Client: The target is a Barstar (barnase inhibitor) domain-containing protein from Pseudomonadota.

Target sequence: MSDLCRRLQNVQEAGVYRLNCPLADLRESAAECGFAMFEADIAAASGKGEVLAELARAIAAPDWFGHNWDALADTLGDLSWRPAPGYVLLLHGESSGEPRLDNVLDATVSFWELQHKAFWVFFA

Starting minibinder: HVSEEEIMRVLRIAFHAAMREFAKLEQLSIVALRYEIKDGVLYLILLYRDENGEPDEIVKSEPLKPN

Predicted complex (target, then binder):
Amino acid sequence: MSDLCRRLQNVQEAGVYRLNCPLADLRESAAECGFAMFEADIAAASGKGEVLAELARAIAAPDWFGHNWDALADTLGDLSWRPAPGYVLLLHGESSGEPRLDNVLDATVSFWELQHKAFWVFFA
Amino acid sequence: HVSEEEIMRVLRIAFHAAMREFAKLEQLSIVALRYEIKDGVLYLILLYRDENGEPDEIVKSEPLKPN
């Protein structure tokens, strides 16, 4: 078991971070742990609608996904179509200018922690 | 009396309700999410900071079904 896989399994450490290791190492460690991993590229997204669209695509959001921040929170807090012992969301780009995204991500991490599952967010 | 599965089911209901209400508030930051159980009712507490930086909360409650 890799050190990164061991850390990913620590529910108390799960949170929102800047990625500081090679992306390949993260992918390998998530696979080793059996974690579901979602990748979204928001670097070129201009505004709310494009950010939501990239996230919906990355998590394979169901057809009932509404394109708004509370729908994103509902969807990230559900993930019943992708059951896993834990989750990793990798975001290429910056969250600046979208404070509601930060709120949704923080709430998602906290909500999964209440359920004893790690939800990790990495900005790369 | 109450199973872990029932607690998780109710937490999801309360969480979605809390996030719908929180989404109506503008430009606020979440501080913490916690829950309490009292007299067979689960209370989900979403702590946030208002526009003045002062703490405030959203509370949603749902009854638990004993197994």
């Amino acid at each position: 078991m890799s050190d990164l896989c061991r850390r990913l399994q620590n529910v108390q450490e799960a949170g929102v971070y800047r990625l500081n290791c090679p992306l390949a190492d993260l992918r390998e460690s998530a696979a080793e742990c059996g974690f579901a991993m979602f990748e979204a590229d928001i670097a070129a997204a201009s505004g709310k609608g494009e950010v939501l669209a990239e996230l919906a695509r990355a998590i394979a959001a169901p057809d009932w996904f509404g394109h708004n921040w509370d729908a994103l929170a509902d969807t990230l807090g559900d993930l019943s179509w992708r059951p896993a012992p834990g989750y990793v969301l990798l975001l290429h780009g910056e969250s600046s200018g979208e404070p509601r995204l930060d709120n949704v991500l923080d709430a998602t991490v906290s909500f999964w922690e209440l359920q004893h599952k790690a939800f990790w967010v990495f900005f790369a | 009396h109450v199973s872990e599965e029932e607690i998780m089911r109710v937490l999801r209901i309360a969480f979605h309700a809390a996030m719908r209400e929180f989404a109506k508030l503008e430009q606020l930051s979440i501080v913490a999410l916690r829950y309490e159980i009292k007299d067979g009712v689960l209370y989900l507490i979403l702590l946030y900071r208002d526009e003045n930086g002062e703490p405030d909360e959203i509370v949603k409650s749902e009854p638990l079904k004993p197994n």

Consultant: Every structure and binding outcome here is computed, and none is measured.

Client: The first trial is H16R, in the binder's first helix. What happens?

Consultant: H16 hydrogen-bonds to target D74 and rests against it. With the edit, predicted binding is improved, and this variant becomes the parent. R16 stays against D74 and forms a salt bridge. Pairing opposite charges plausibly helps in this setting, though that does not make the charge a requirement.

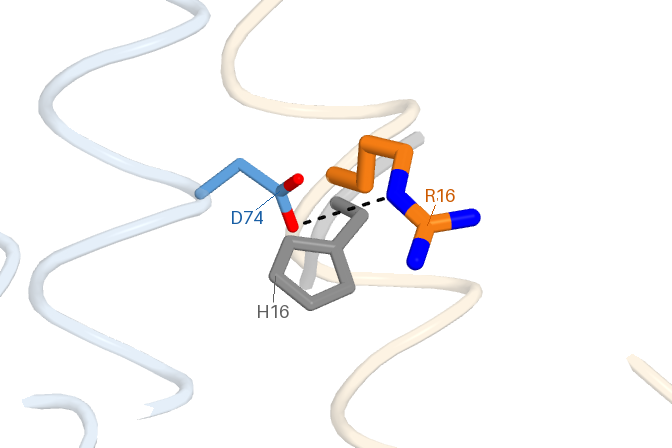
Binder edit H16R is shown by target D74, with the old side chain gray, the new one orange and target residues blue. The close-ups each come from a single predicted structure, whose polar contacts are dashed; a bond that most other predictions lack is treated as absent in the text.

Client: What about F15L/E26V?

Consultant: Binder F15, in the helix, lies against target A73, A107 and F111, while loop residue E26 only grazes target R100. Predicted binding is greatly reduced, so the parent stays. The variant cannot be placed reliably on the target. I suspect leucine fails to cover the hydrophobic patch beneath the ring, but the two edits are not separated.

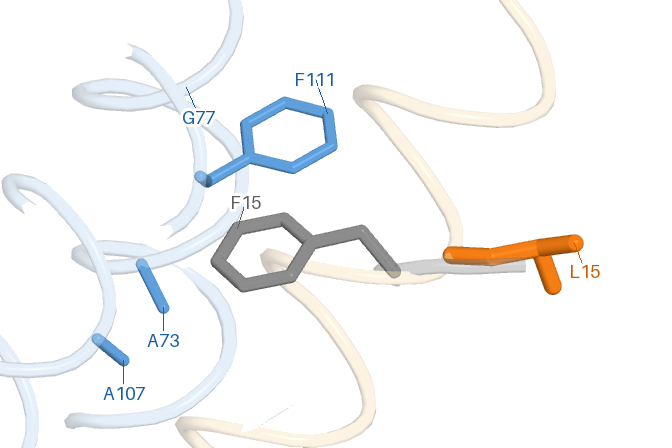
F15L is shown with target A73, G77, A107 and F111, the variant overlaid on the parent's pose.

Client: How does M8K/A23N fare?

Consultant: Both are helix positions with marginal contact, M8 with target Q115 and A23 with target D70. The pair gives much improved predicted binding and is carried forward. K8 settles against Q115, and N23 hydrogen-bonds to D70 and makes a backbone hydrogen bond with target R100. Binder M19, R20 and L33 also gain contacts with target V104, D70 and A107, respectively. The whole interface may seat more closely, though neither edit can take the credit alone.

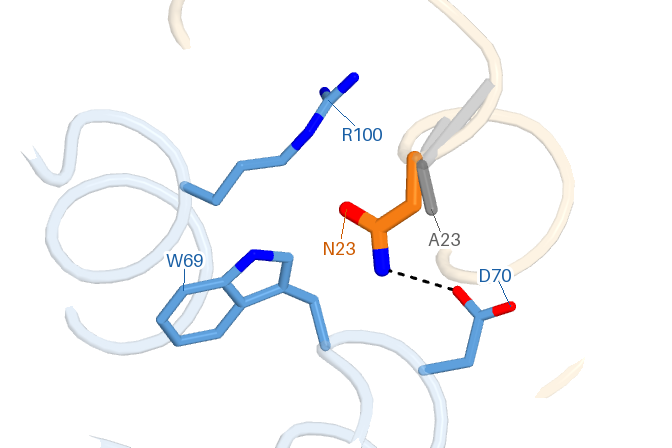
A23N is shown with target W69, D70 and R100.

Client: And L11R, also in the helix?

Consultant: Binder L11 sits against the ring of target F111. Here predicted binding is sharply reduced, and leucine is kept. R11 still touches F111 and also reaches target Q115. The likely cost is placing a charged group, which prefers water, against an aromatic surface that suits leucine. An added contact need not be a favorable one.

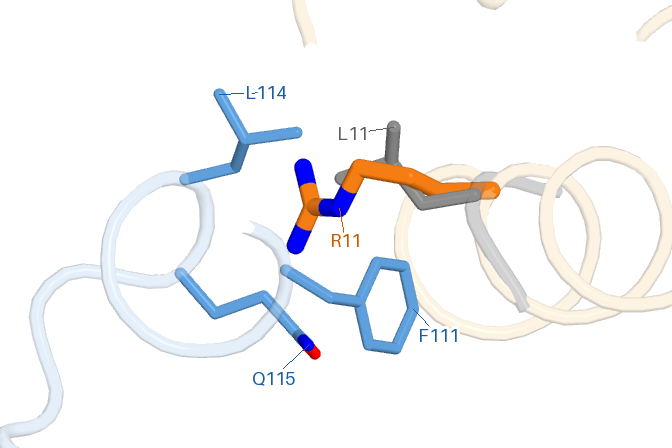
L11R is shown with target F111, L114 and Q115.

Client: What does Y35F do?

Consultant: Y35, on the binder's first strand, leans on target L114. Predicted binding is reduced by a wide margin, and the parent stands. F35 keeps the L114 contact, while binder R12 loses its salt bridge to target D74 and its packing against target D78. The edit removes only a hydroxyl with no evident partner on the target, so the contacts do not readily explain a loss this large.

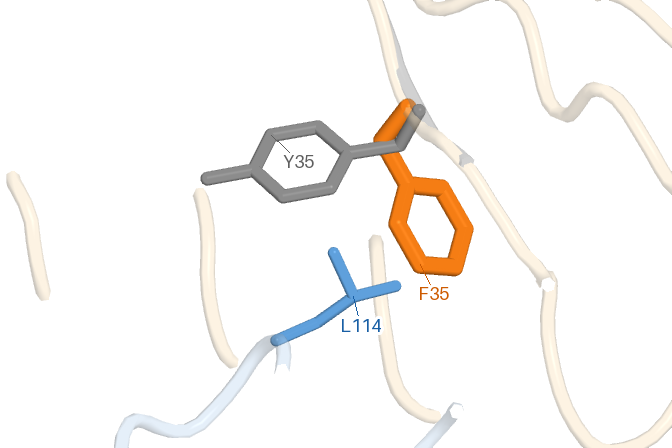
Y35F is shown beside target L114.

Client: What comes of L28A?

Consultant: L28, in the loop between the binder's helix and strand, makes a backbone hydrogen bond with target N103. The result is improved predicted binding, so A28 joins the parent. The backbone bond survives, as it needs no particular side chain. Binder I30 now touches target D106, and binder R12 gains a hydrogen bond to the backbone of target D74. A smaller side chain may let the loop and its neighbors settle better.

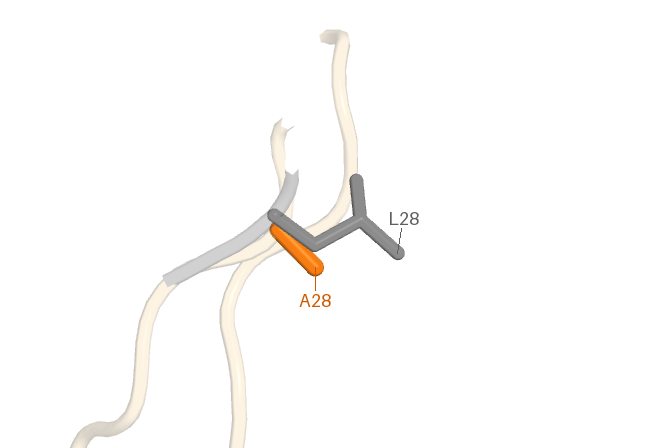
L28A is shown with no target residue near enough to be drawn.

Client: How about N23L?

Consultant: Binder N23 has its hydrogen bond to target D70 and its backbone bond to target R100. Predicted binding is essentially unchanged, and the parent keeps asparagine. L23 retains the backbone bond and nestles among target W69, D70, R100 and V104, while binder K8 regains a contact with target Q115. Nonpolar packing seems to make up for the lost polar bond.

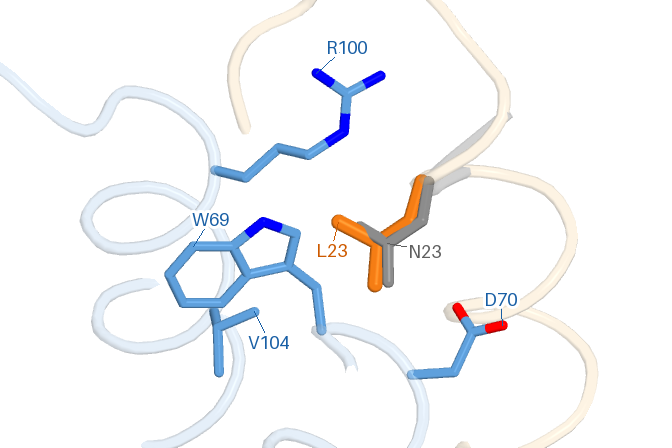
N23L is shown with target W69, D70, R100 and V104.

Client: And R16K?

Consultant: In the current parent, binder R16 simply rests against target D74. Lysine leaves predicted binding about the same and is not adopted. K16 forms a salt bridge with D74, while binder R12 loses its hydrogen bond to that residue's backbone. Either long, positive side chain appears acceptable beside this acid.

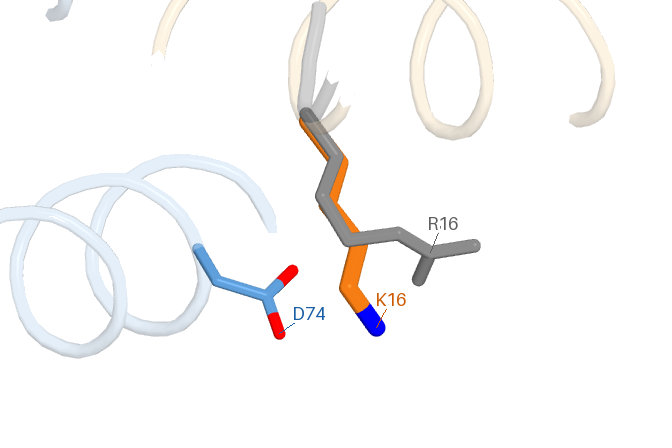
R16K is shown beside target D74.

Client: What happens with E26D/S29A?

Consultant: Binder E26, in the loop, skims target R100, and S29, on the strand, hardly reaches target N103. Predicted binding is effectively unchanged, so the parent remains. D26 and A29 are just as peripheral, and binder R12 loses its bond to the backbone of target D74. Probably neither side chain is engaged enough for these modest edits to matter.

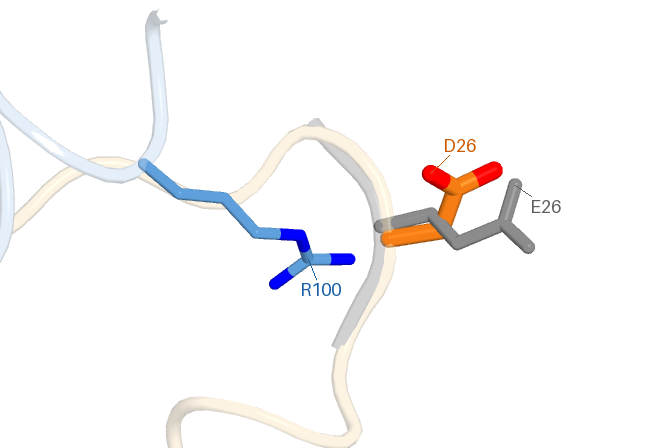
E26D is shown beside target R100.

Client: What about F15E/A32E?

Consultant: Binder F15 covers target A107 and F111, and strand residue A32 only brushes target S110. Together the edits leave predicted binding greatly reduced, and both are dropped. E15 touches F111 but loses A107, E32 remains marginal, and binder I30 loses target D106. A carboxylate on a hydrophobic patch is the likelier cause, although A32E may contribute.

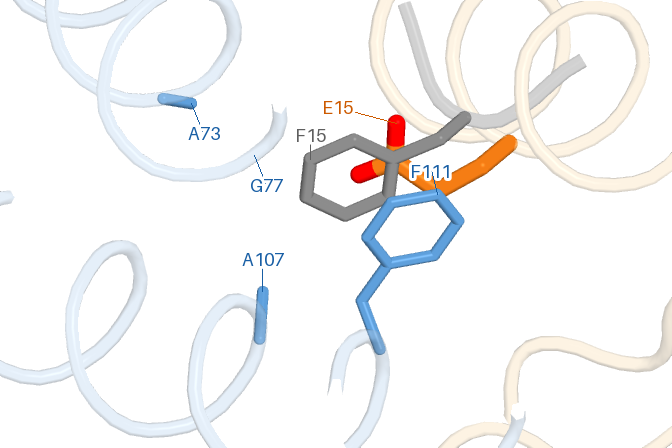
F15E is shown with target A73, G77, A107 and F111.

Client: How does R16K/L33R turn out?

Consultant: Binder R16 touches target D74. L33, on the strand, fits against target A107, S110 and F111 and has a backbone hydrogen bond with S110. Predicted binding is strongly reduced, and the parent is retained. K16 forms a salt bridge with D74, while R33 hydrogen-bonds to S110, touches target L114 and pairs with target E113.

However, position 33 leaves A107 and F111, binder M19 loses target A73 and V104, and binder R12 loses its D74 salt bridge. Since R16K alone is neutral, L33R is the probable cause. Its new polar bonds apparently cannot replace the hydrophobic packing.

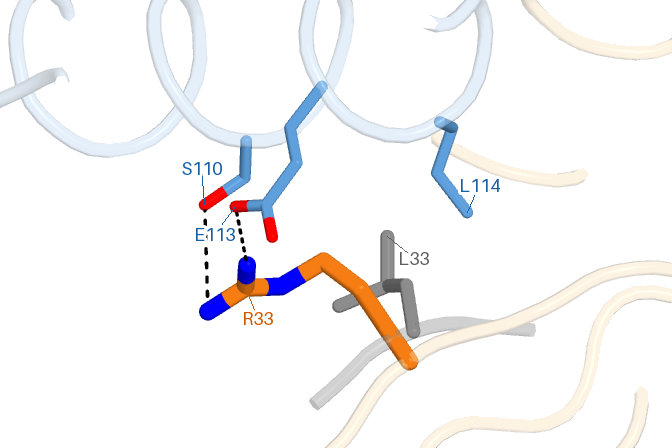
L33R is shown with target S110, E113 and L114, the parent overlaid on the variant's pose.

Client: And L33Y by itself?

Consultant: This replaces the same leucine over target A107, S110 and F111. Predicted binding is again much reduced, so leucine stays. Y33 keeps A107, S110 and the backbone bond but meets target L114 instead of F111, and binder R12 loses its bond to the backbone of target D74. The contacts change only modestly. My inference is that a bulky ring with a polar tip fits this space poorly.

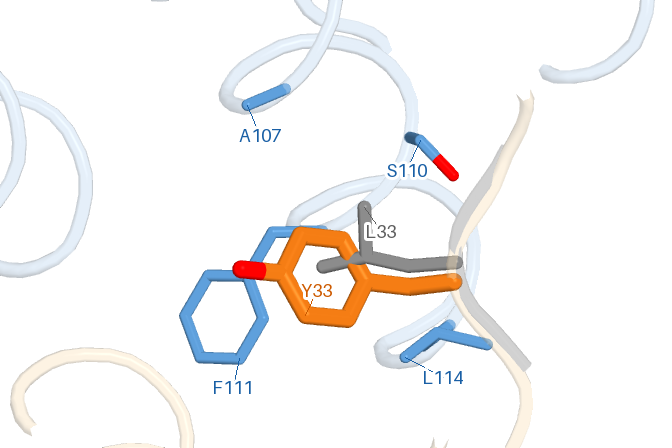
L33Y is shown with target A107, S110, F111 and L114.

Client: What does I30V/L33V give?

Consultant: Binder I30, on the strand, lies along target N103, D106 and A107, with a backbone hydrogen bond to N103. L33 spans target A107, S110 and F111. Predicted binding is roughly unchanged, and neither edit is kept. V30 preserves the contacts of isoleucine. V33 trades F111 for target L114, while binder L44 picks up F111. Smaller aliphatic side chains seem tolerated here, perhaps helped by that compensation.

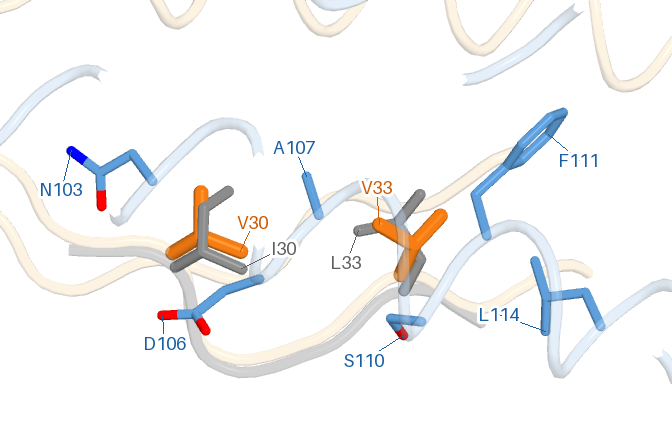
I30V and L33V are shown with target N103, D106, A107, S110, F111 and L114.

Client: What about F15I/L33S?

Consultant: Binder F15 and L33 both bear on target A107 and F111, one from the helix and one from the strand. Predicted binding is heavily reduced, and the parent carries on. No dependable arrangement of the complex emerges, so new contacts cannot be read. Removing the ring and making its neighbor small and polar may strip the shared patch of cover, but each edit's share is unknown.

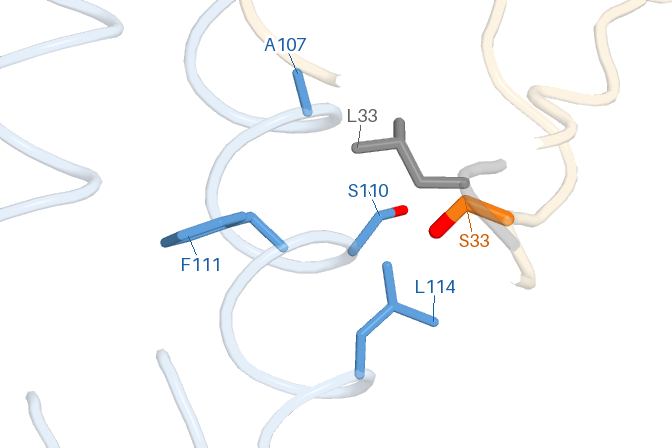
L33S is shown with target A107, S110, F111 and L114.

Client: How does L11W/I30L do?

Consultant: Binder L11 touches target F111, and I30 runs along target N103, D106 and A107. This pair is set aside, with predicted binding far reduced. The binder's placement is too uncertain to describe contacts. Tryptophan may be too large, or leucine's different branching may suit the strand less well. Either way, staying hydrophobic does not appear to be enough.

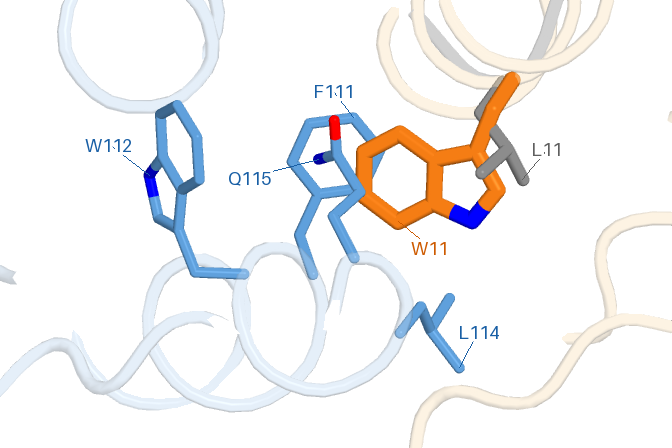
L11W is shown with target F111, W112, L114 and Q115, the variant overlaid on the parent's pose.

Client: And R16A/Y35M?

Consultant: Binder R16 rests on target D74, and Y35 on target L114. Predicted binding is largely unchanged, leaving the parent in place. A16 scarcely reaches D74, while M35 maintains the L114 contact. Binder L11 gains target Q115, and binder F15 gains target G77. Arginine at 16 thus looks dispensable in this combination. Flexible methionine may adapt to L114, but the contacts do not show why it is tolerated here when phenylalanine alone is not.

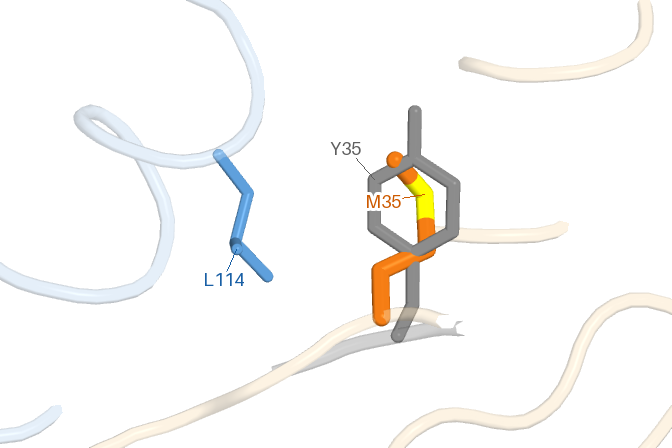
Y35M is shown beside target L114.

Client: What happens with R12E?

Consultant: R12, in the binder's helix, forms salt bridges with target D74 and D78 and hydrogen-bonds to the D74 backbone. Predicted binding is nearly unchanged despite the charge reversal, and the parent keeps arginine. E12 sits near the like charge of D78, but binder R16 now pairs with D78 and binder R20 with D74. The neighboring arginines appear to take over the job.

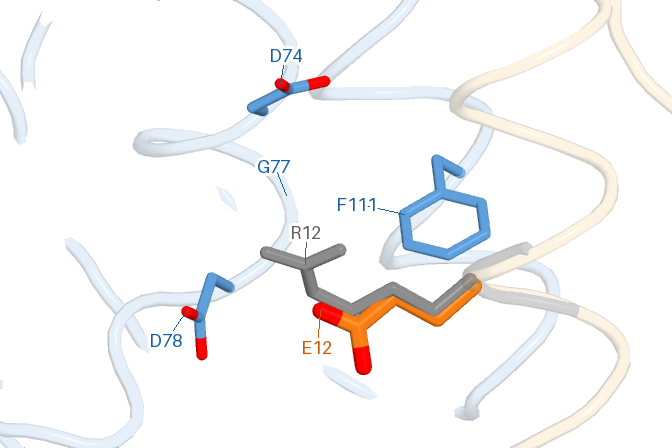
R12E is shown with target D74, G77, D78 and F111.

Client: How about R34V?

Consultant: R34, on the binder's strand, makes only glancing contact with target L114. Predicted binding stays about level, and the edit is not carried forward. V34 is similarly remote, and binder F15 gains a contact with target G77. Side chains alternate faces along a strand, so with 33 and 35 facing the target, 34 probably points away.

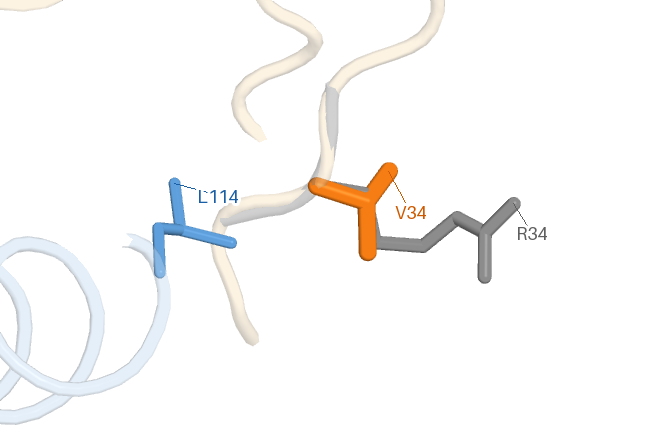
R34V is shown beside target L114.

Client: Which design ranks best overall?

Consultant: The one carrying M8K/H16R/A23N/L28A. Its predicted binding is greatly improved over the start, and its interface is modelled with confidence.

Its sequence: HVSEEEIKRVLRIAFRAAMREFNKLEQASIVALRYEIKDGVLYLILLYRDENGEPDEIVKSEPLKPN

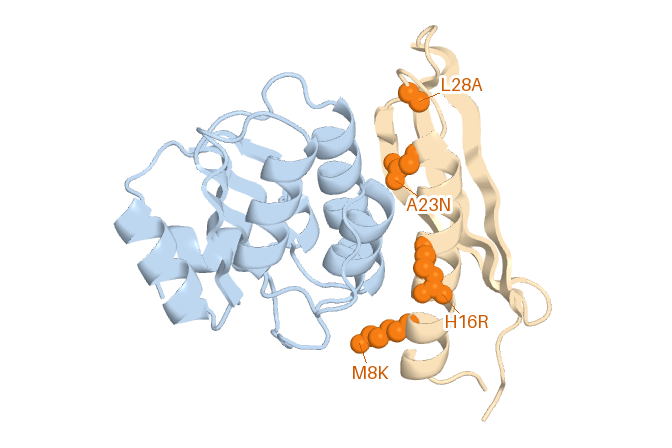
The whole final complex is shown with the target pale blue, the binder pale orange and side chains that differ from the start as orange spheres.

Client: So what does this target want from a binder?

Consultant: The predictions favor well-fitted hydrophobic cover over target A107, F111 and L114. On the binder, that means leucine at 11, phenylalanine at 15 and a compact aliphatic residue at 33, although the evidence for F15 comes entirely from paired edits. Binder M19 and I30 extend the cover toward target A73, V104 and N103, and valines at 30 and 33 are tolerated together. Position 35 suits tyrosine, or methionine in the one pairing tried.

Around that core, the predictions favor some positive charge from binder positions 12, 16 and 20 facing target D70, D74 and D78, with latitude in which residue supplies it. Binder position 23 accepts asparagine or leucine, and alanine is preferred to leucine at 28, where the backbone bonds to target N103. Binder positions 26, 29 and 34 look peripheral.

The edits to avoid are those that put charge at 11, 15 or 33, tyrosine at 33 or phenylalanine at 35, along with combinations that markedly shrink or enlarge the core side chains. In these predictions, a new salt bridge at the edge does not make up for disturbed hydrophobic packing.